Researcher: The target is a transposase from Bacillaceae.

Target sequence: MSKITFSTKDINILQKNPNIQRVSERSITYTDDFKNRFIDEYQTGKFPRQIFEENGFNVEIIGIKRIEQSAYRWKKAVAVFRTSDRAIFIQQTRFFY

Starting minibinder: SMEEELERRLKTLEKMFSALGGAPPKRNDLGLRYAKLSLRIKFETAQIYWSDDPEIQAESRRKIAEYQRQMEEIKKEHEEWKASQ

A model of the two together, with the target as the first chain:
Amino acid sequence: MSKITFSTKDINILQKNPNIQRVSERSITYTDDFKNRFIDEYQTGKFPRQIFEENGFNVEIIGIKRIEQSAYRWKKAVAVFRTSDRAIFIQQTRFFY
Amino acid sequence: SMEEELERRLKTLEKMFSALGGAPPKRNDLGLRYAKLSLRIKFETAQIYWSDDPEIQAESRRKIAEYQRQMEEIKKEHEEWKASQ
Repeated sequence: MSKITFSTKDINILQKNPNIQRVSERSITYTDDFKNRFIDEYQTGKFPRQIFEENGFNVEIIGIKRIEQSAYRWKKAVAVFRTSDRAIFIQQTRFFY
Repeated sequence: SMEEELERRLKTLEKMFSALGGAPPKRNDLGLRYAKLSLRIKFETAQIYWSDDPEIQAESRRKIAEYQRQMEEIKKEHEEWKASQ
């Protein structure tokens, strides 16, 4: 079960982490530096929980489900970015030509 | 930056389409415009996954909807050109 809200105590703890851009009762926004570092470290074989712990996060405050959802989204974003220009070009030439 | 990468990739598509030989100029223009919109949609889609901010995600969804509308207009333009031949 994912947490719906963070307590004021948990928000205060999270706000001190330099990898947090913004945190509220309902959401966490991470810095781009952390998200990029996450991707690099994930590609070396580390698990998402391990990466968060090594970057100063208490996994019990954030919750493992939220961490796994963030990892999925960020990996998906990278996969979408890697769609090649050649693949786009070929698809469009087939459609119009 | 993401914006700089998008600009670089848009220019790459322009170069690929300019190298097409033998195609009518009208179809090259439609194909290039459609390909650029497709790339812009991919960048906005990646932003939806990458961002943790619901307002940024909502803006990207609005941009995708507009790009998709423009792509449908290009398809219609293409079909009208074909029917006029």

All structures and binding changes here are computed predictions, unconfirmed by measurement.

Tell me what the binder mutations L13->S + L20->F + R27->Q do to affinity for the target.

Modeller: They leave predicted affinity about unchanged, so the starting sequence remains the working design. In binder helix 1, S13 trades packing on target D85 and I88 for a hydrogen bond to Q92, while F20 adds target T93 to its partners. In helix 2, Q27 bonds to the target's F96 backbone instead of Y97. These exchanges may cancel.

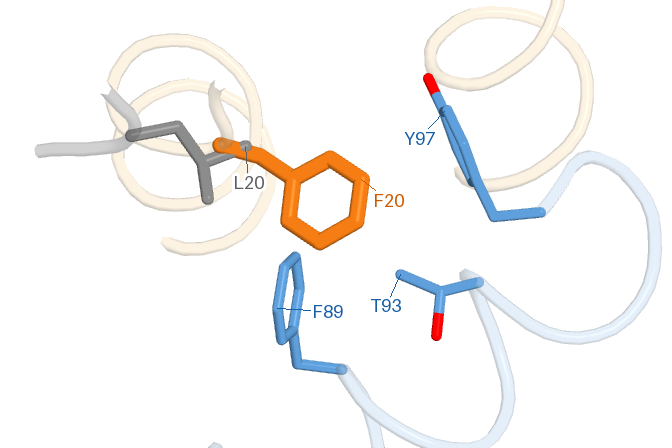
L20->F, with the old side chain gray, the new one orange, and target F89, T93 and Y97 blue. Dashes in these pictures mark polar contacts in a single prediction; the text counts only contacts that most of the models share.

Researcher: Is the F17->M + A23->T + A35->F + A46->D variant a poorer binder than the working design?

Modeller: Yes, it is predicted to be poorer. In binder helix 2, A46 nestles against target A77, V80 and F81; aspartate hardly engages this greasy patch, which probably disfavors a charge. Binder F35 shifts from target Q92 to I88 and F89, and binder M17 and T23 lose target Y97, so blame may be shared.

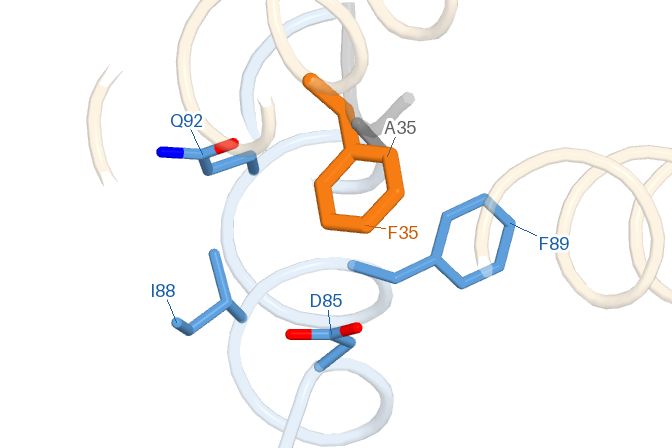
A35->F beside target D85, I88, F89 and Q92.

Researcher: Tell me whether N28->I + F43->K + Y49->V + D52->S affects binding.

Modeller: It seems to: predicted binding weakens greatly. The variant cannot be placed reliably, so only the old contacts offer clues. Binder loop residue D52 forms salt bridges with target K35 and R73, which serine cannot replace. In helix 2, the mutations also disturb Y49 on target R73, K76 and A77, F43 on target F81, and N28 on target Y97.

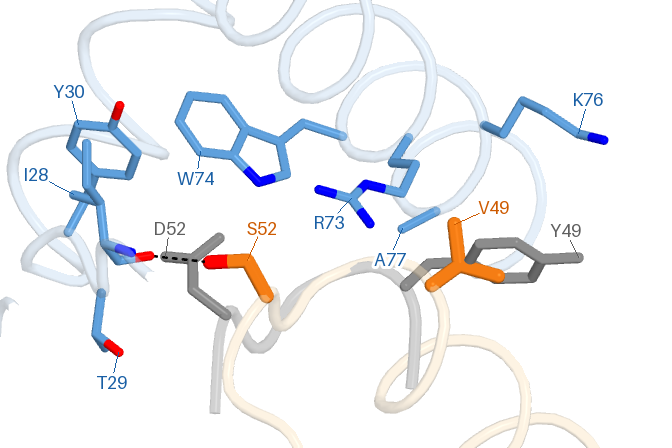
D52->S and Y49->V with target T29, Y30, R73, W74, K76 and A77.

Researcher: If we introduce F17->L + A46->L + Y49->R + K75->R, should we expect improvement?

Modeller: No, expect a decline. Binder R49 retains the tyrosine's partners but brings positive charge near target K76, a plausible repulsion. Binder L46 loses target A77, L17 loses target Y97, and R75 in helix 3 only grazes target F95. This step isolates none of these effects.

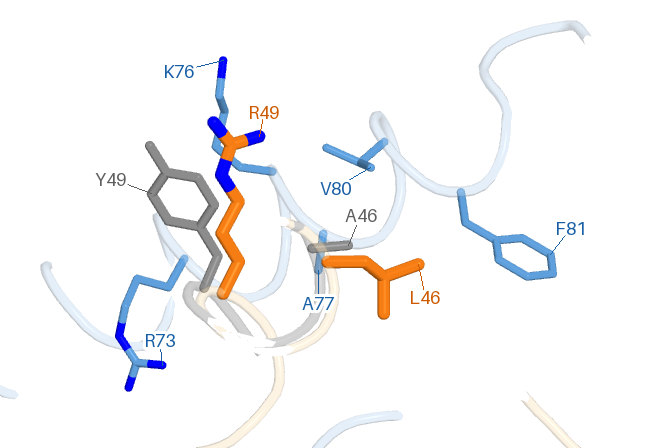
Y49->R and A46->L against target R73, K76, A77, V80 and F81.

Researcher: Would M16->F + G31->V + F43->L + H78->M tighten or loosen the grip?

Modeller: Neither, according to the prediction. In helix 1, binder F16 covers target D85, R86 and F89 as methionine does, and binder L43 and M78 also keep their partners. Binder V31 settles against target Q92 and F96, but some contact with target Y97 disappears elsewhere.

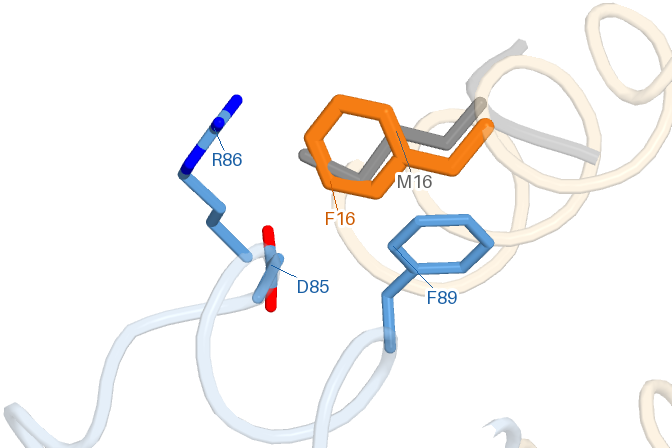
M16->F next to target D85, R86 and F89.

Researcher: What does A23->L alone do to affinity?

Modeller: It leaves computed affinity much the same. This binder loop alanine rests on target Y97, whereas leucine only brushes it, and the backbones of binder R27 and N28 lose their hydrogen bonds to that tyrosine. Those contacts appear to contribute little.

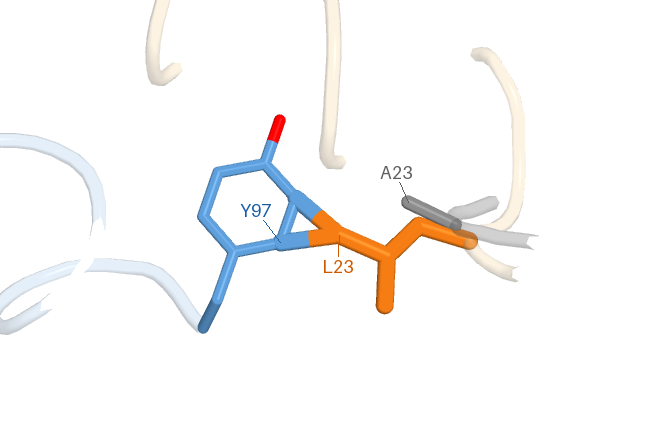
A23->L near target Y97.

Researcher: Is L13->W + L20->W + Y49->Q + D53->Q a poorer binder than the working design?

Modeller: Yes, poorer as modelled. Binder Q49 keeps target R73 but releases K76 and A77, suggesting that the broad tyrosine ring suits that helix surface. Neutral Q53 in the binder loop forfeits the salt bridge to target R22. The tryptophans also rearrange helix 1 packing, with W13 leaving target I88 and W20 leaving target F89.

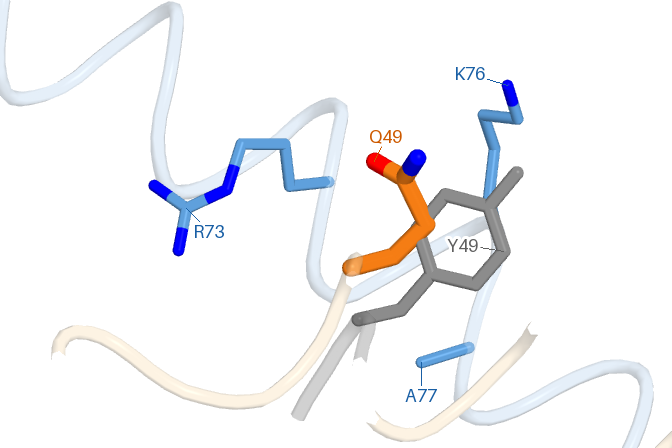
Y49->Q alongside target R73, K76 and A77.

Researcher: Tell me whether M16->Q + L30->S + S38->K + K42->M affects binding.

Modeller: It doesn't appear to in the prediction. Binder Q16 retains target F89 but loses D85 and R86. In helix 2, K38 gains a hydrogen bond to target Q91, S30 still meets target F96, and M42 lies on target T83 and I88 like the lysine. Removing that lysine's charge brings no evident benefit in this combination.

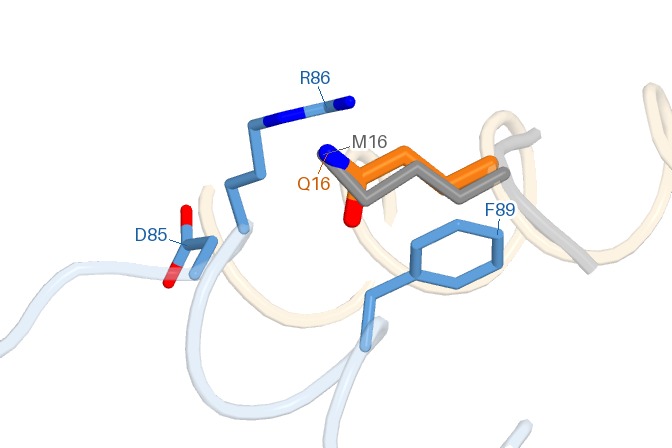
M16->Q with target D85, R86 and F89.

Researcher: Should we expect S38->Q + K42->L + Y49->D + H78->F to improve the binder?

Modeller: No, expect a steep decline. No trustworthy bound arrangement emerges, so the new contacts are unknown. One suspect is replacing binder Y49, whose ring covers target R73, K76 and A77, with a short acid, but the other mutations could contribute.

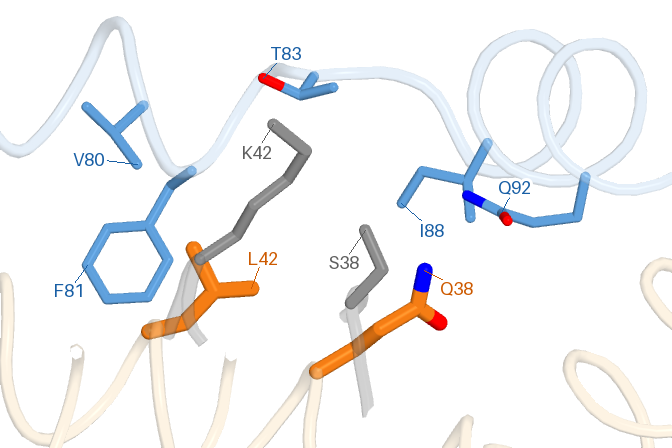
K42->L and S38->Q, overlaid on the working design's pose, near target V80, T83, I88 and Q92.

Researcher: Would N28->Y + Y34->Q + I74->F tighten or loosen the hold on the target?

Modeller: Likely neither, as modelled. In binder helix 2, Y28 gives up the hydrogen bonds to target Y97, and Q34 loses target F96 and only skims Q92. In helix 3, F74 also leaves target F96. Even the salt bridge from binder D53 to target R22 goes, so these contacts seem dispensable here.

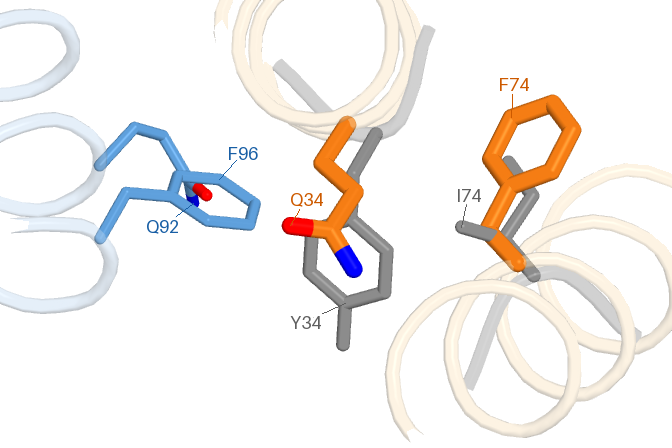
Y34->Q and I74->F near target Q92 and F96.

Researcher: Tell me what K42->N does to affinity.

Modeller: It raises predicted affinity, and N42 enters the working design. The lysine in binder helix 2 presses on target T83 and I88, while asparagine sits lightly by those residues and V80. No added interaction clearly explains the gain. Perhaps a short, neutral side chain fits here with less crowding and less cost for shedding water.

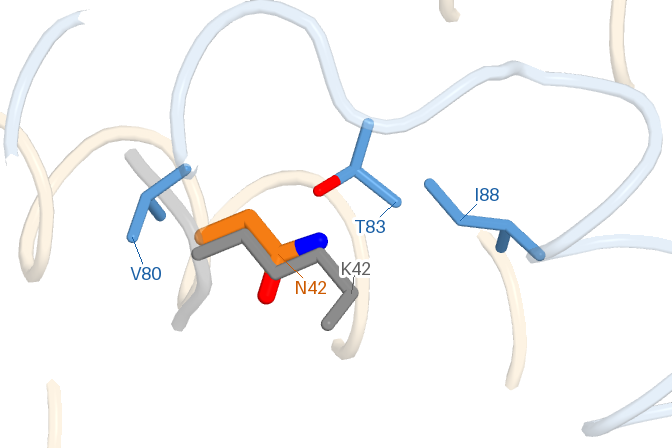
K42->N facing target V80, T83 and I88.

Researcher: Is E5->Q + L20->Q + Y34->A + S38->Q a poorer binder than that working design?

Modeller: No, it is predicted to bind better, and all these mutations carry forward. Binder Q20 keeps target F89 and exchanges Y97 packing for a hydrogen bond to T93, which leucine's side chain cannot make. Binder Q38 reaches target I88 better than serine does. Binder Q5 stays on target F81, and A34 retains target Q92 and F96 without a ring. The credit belongs to the set.

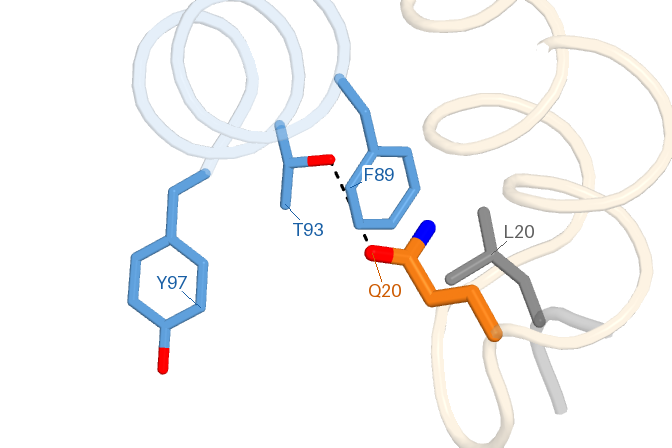
L20->Q among target F89, T93 and Y97.

Researcher: Does S18->A + P24->D + I48->N affect how the binder binds?

Modeller: It seems to: predicted binding improves, and the working design takes these mutations. Near the end of binder helix 2, N48 makes a backbone hydrogen bond to target R73, which isoleucine scarcely reaches. Nearby, binder D52 bonds to target W74 and binder D53 pairs with target R22, so that loop may sit better. Binder D24 gains contact with target Y97, while A18 in helix 1 stays off the interface.

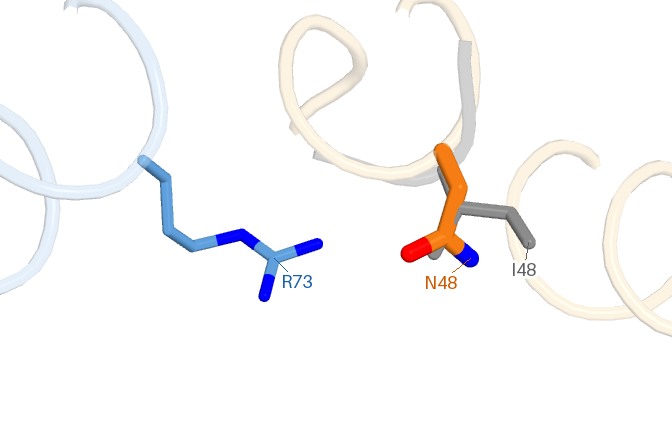
I48->N beside target R73.

Researcher: If we introduce L13->N + A35->W + N42->I, should we expect improvement?

Modeller: No, expect a large decline. Binder I42 spreads from target V80 onto T83 and I88, and binder W35 also reaches target I88; this added bulk may wedge the proteins apart. In helix 1, N13 bonds to target D85 but loses I88, and binder T12 and M16 come off target D85.

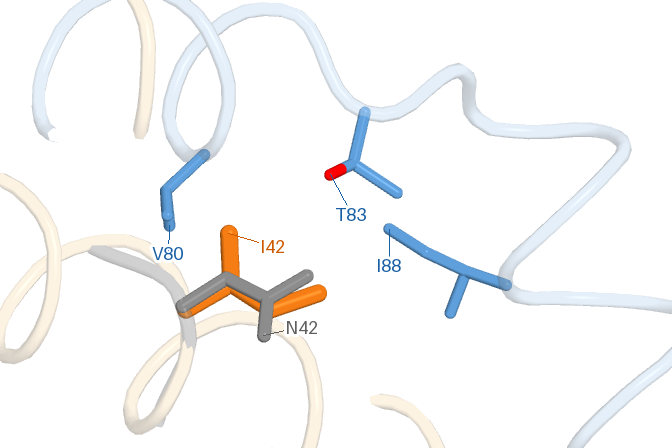
N42->I against target V80, T83 and I88.

Researcher: Would Q5->V tighten or loosen the grip?

Modeller: Neither is expected, so Q5 stays. Early in binder helix 1, the shorter valine hardly reaches target F81, and binder D24 slips off target Y97. Neither contact looks essential.

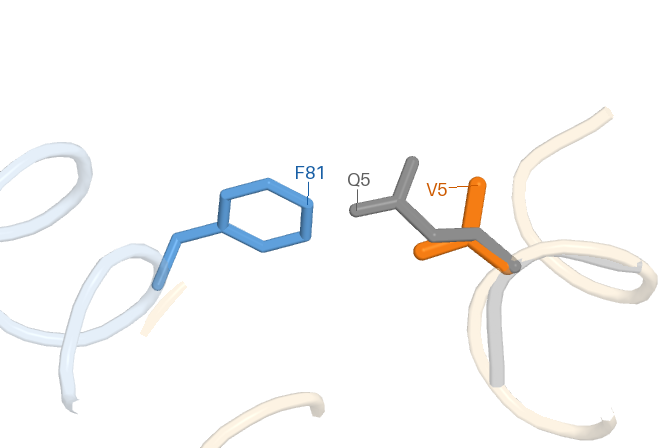
Q5->V near target F81.

Researcher: Tell me what D29->S + N42->K + N48->I + H78->F does to affinity.

Modeller: It lowers predicted affinity. Binder K42 moves from target V80 to T83, reversing a mutation that helps on its own. Binder I48 loses the backbone bond to target R73, and F78 keeps its packing on target F96 but not histidine's hydrogen bond. Binder position 29 has no lasting contact either way. New bonds from binder Q38 to target Q91 and Q92 apparently cannot compensate.

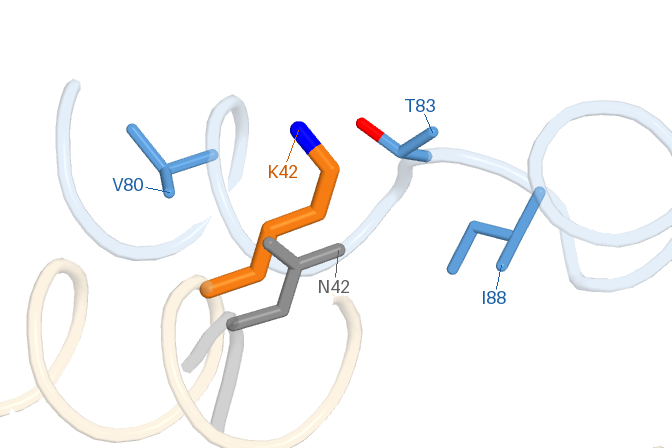
N42->K with target V80, T83 and I88.

Researcher: Is N42->Y + T45->Y + H78->I a poorer binder than the working design?

Modeller: Yes, far poorer in the prediction. Binder Y42 extends across target V80, T83 and I88, while Y45, a turn along helix 2, largely loses threonine's contact with target V80. The rings may be too large for this close approach. Binder I78 adds target F95 but loses the bond to the F96 backbone.

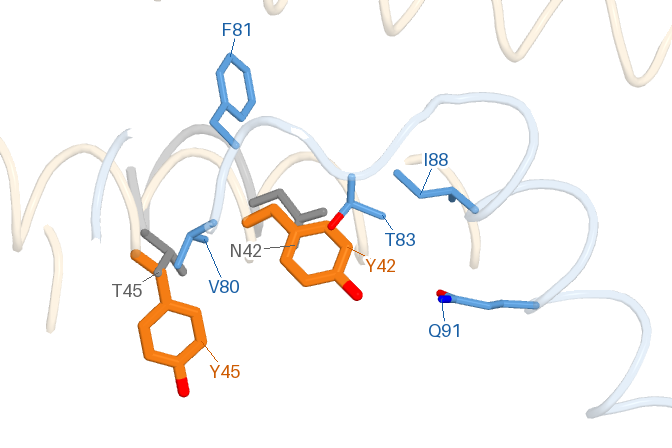
N42->Y and T45->Y by target V80, F81, T83, I88 and Q91.

Researcher: Tell me whether L13->I + A35->Y + A46->F + Q57->D affects binding.

Modeller: It seems to: modelled binding weakens sharply. Binder F46 loses target V80, and Y35 reaches target D85 and I88, which binder position 13 abandons for target F89. Binder R9 and T12 lose packing on target D85, suggesting that rings in place of alanines displace helix 1. A new salt bridge from D57 in binder helix 3 to target R73 does not rescue it.

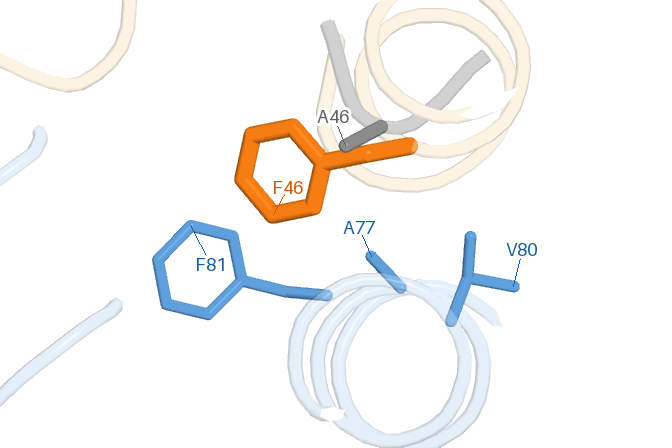
A46->F facing target A77, V80 and F81.

Researcher: Should we expect G31->V + N48->Q + W50->I + S51->Q to improve the binder?

Modeller: No, expect a severe decline. At the end of binder helix 2, W50 hydrogen-bonds to target D32 and lies among K35, N36, I39, W74 and A77. Isoleucine lacks both the broad ring and its NH donor, and retains only target K35. That is the likeliest cause, although binder Q48 also loses the bond to target R73. Binder Q51 remains marginal, and V31, now on target Q92, T93 and F96, is tolerated in an earlier step.

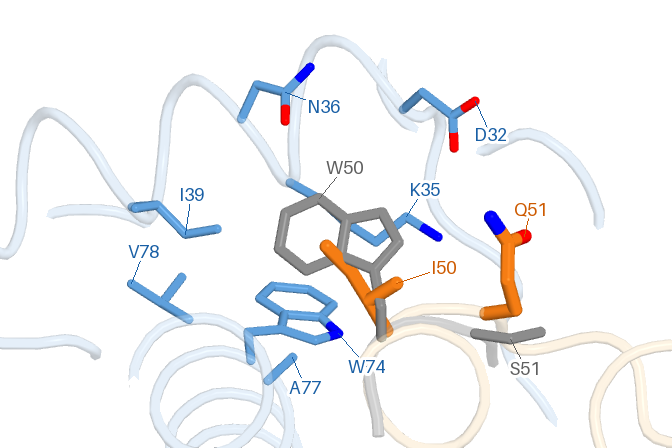
W50->I and S51->Q with target D32, K35, N36, I39, W74 and A77.

Researcher: Which design comes out best overall?

Modeller: The one carrying E5->Q + S18->A + L20->Q + P24->D + Y34->A + S38->Q + K42->N + I48->N. It is predicted to bind far better than the start, with a confidently modelled interface.

Its sequence: SMEEQLERRLKTLEKMFAAQGGADPKRNDLGLRAAKLQLRINFETAQNYWSDDPEIQAESRRKIAEYQRQMEEIKKEHEEWKASQ

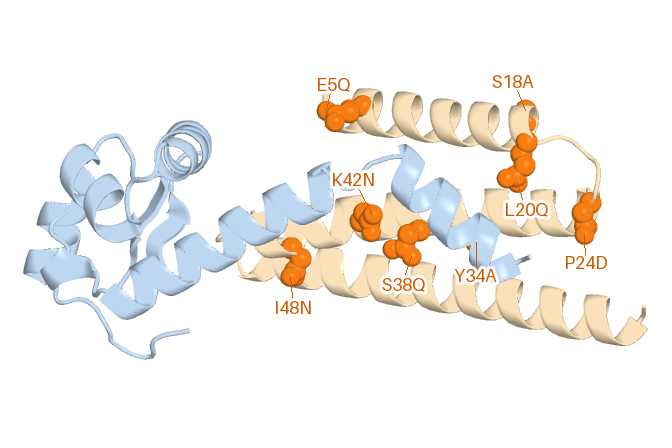
The whole final complex, with the target pale blue, the binder pale orange, and side chains that differ from the start as orange spheres.

Researcher: What does this target want from a binder?

Modeller: The predictions favor aromatic anchors at the end of binder helix 2: Y49 over target R73, K76 and A77, and W50 among target K35, I39 and W74. Beside them, they favor an acidic D52 paired with target K35. Every variant replacing one of these fares worse, though always with other mutations present.

Along helix 2, they favor small side chains: alanine at 35 by target Q92, alanine at 46 against target A77, V80 and F81, and asparagine at 42, the only benefit isolated by a single mutation. Amides at binder 20, 38 and 48 belong to favorable combinations. In helix 1, the favored design keeps R9 paired with target D85, and hydrophobic L13, M16 and F17 over target I88 and F89. Contacts around target F95, F96 and Y97 are more forgiving.

The predictions argue against bulk at binder 35, 42 and 46, charge at 46 or 49, and removing the rings at 49 and 50. Along helix 2, a close fit seems to matter more than touching extra target residues.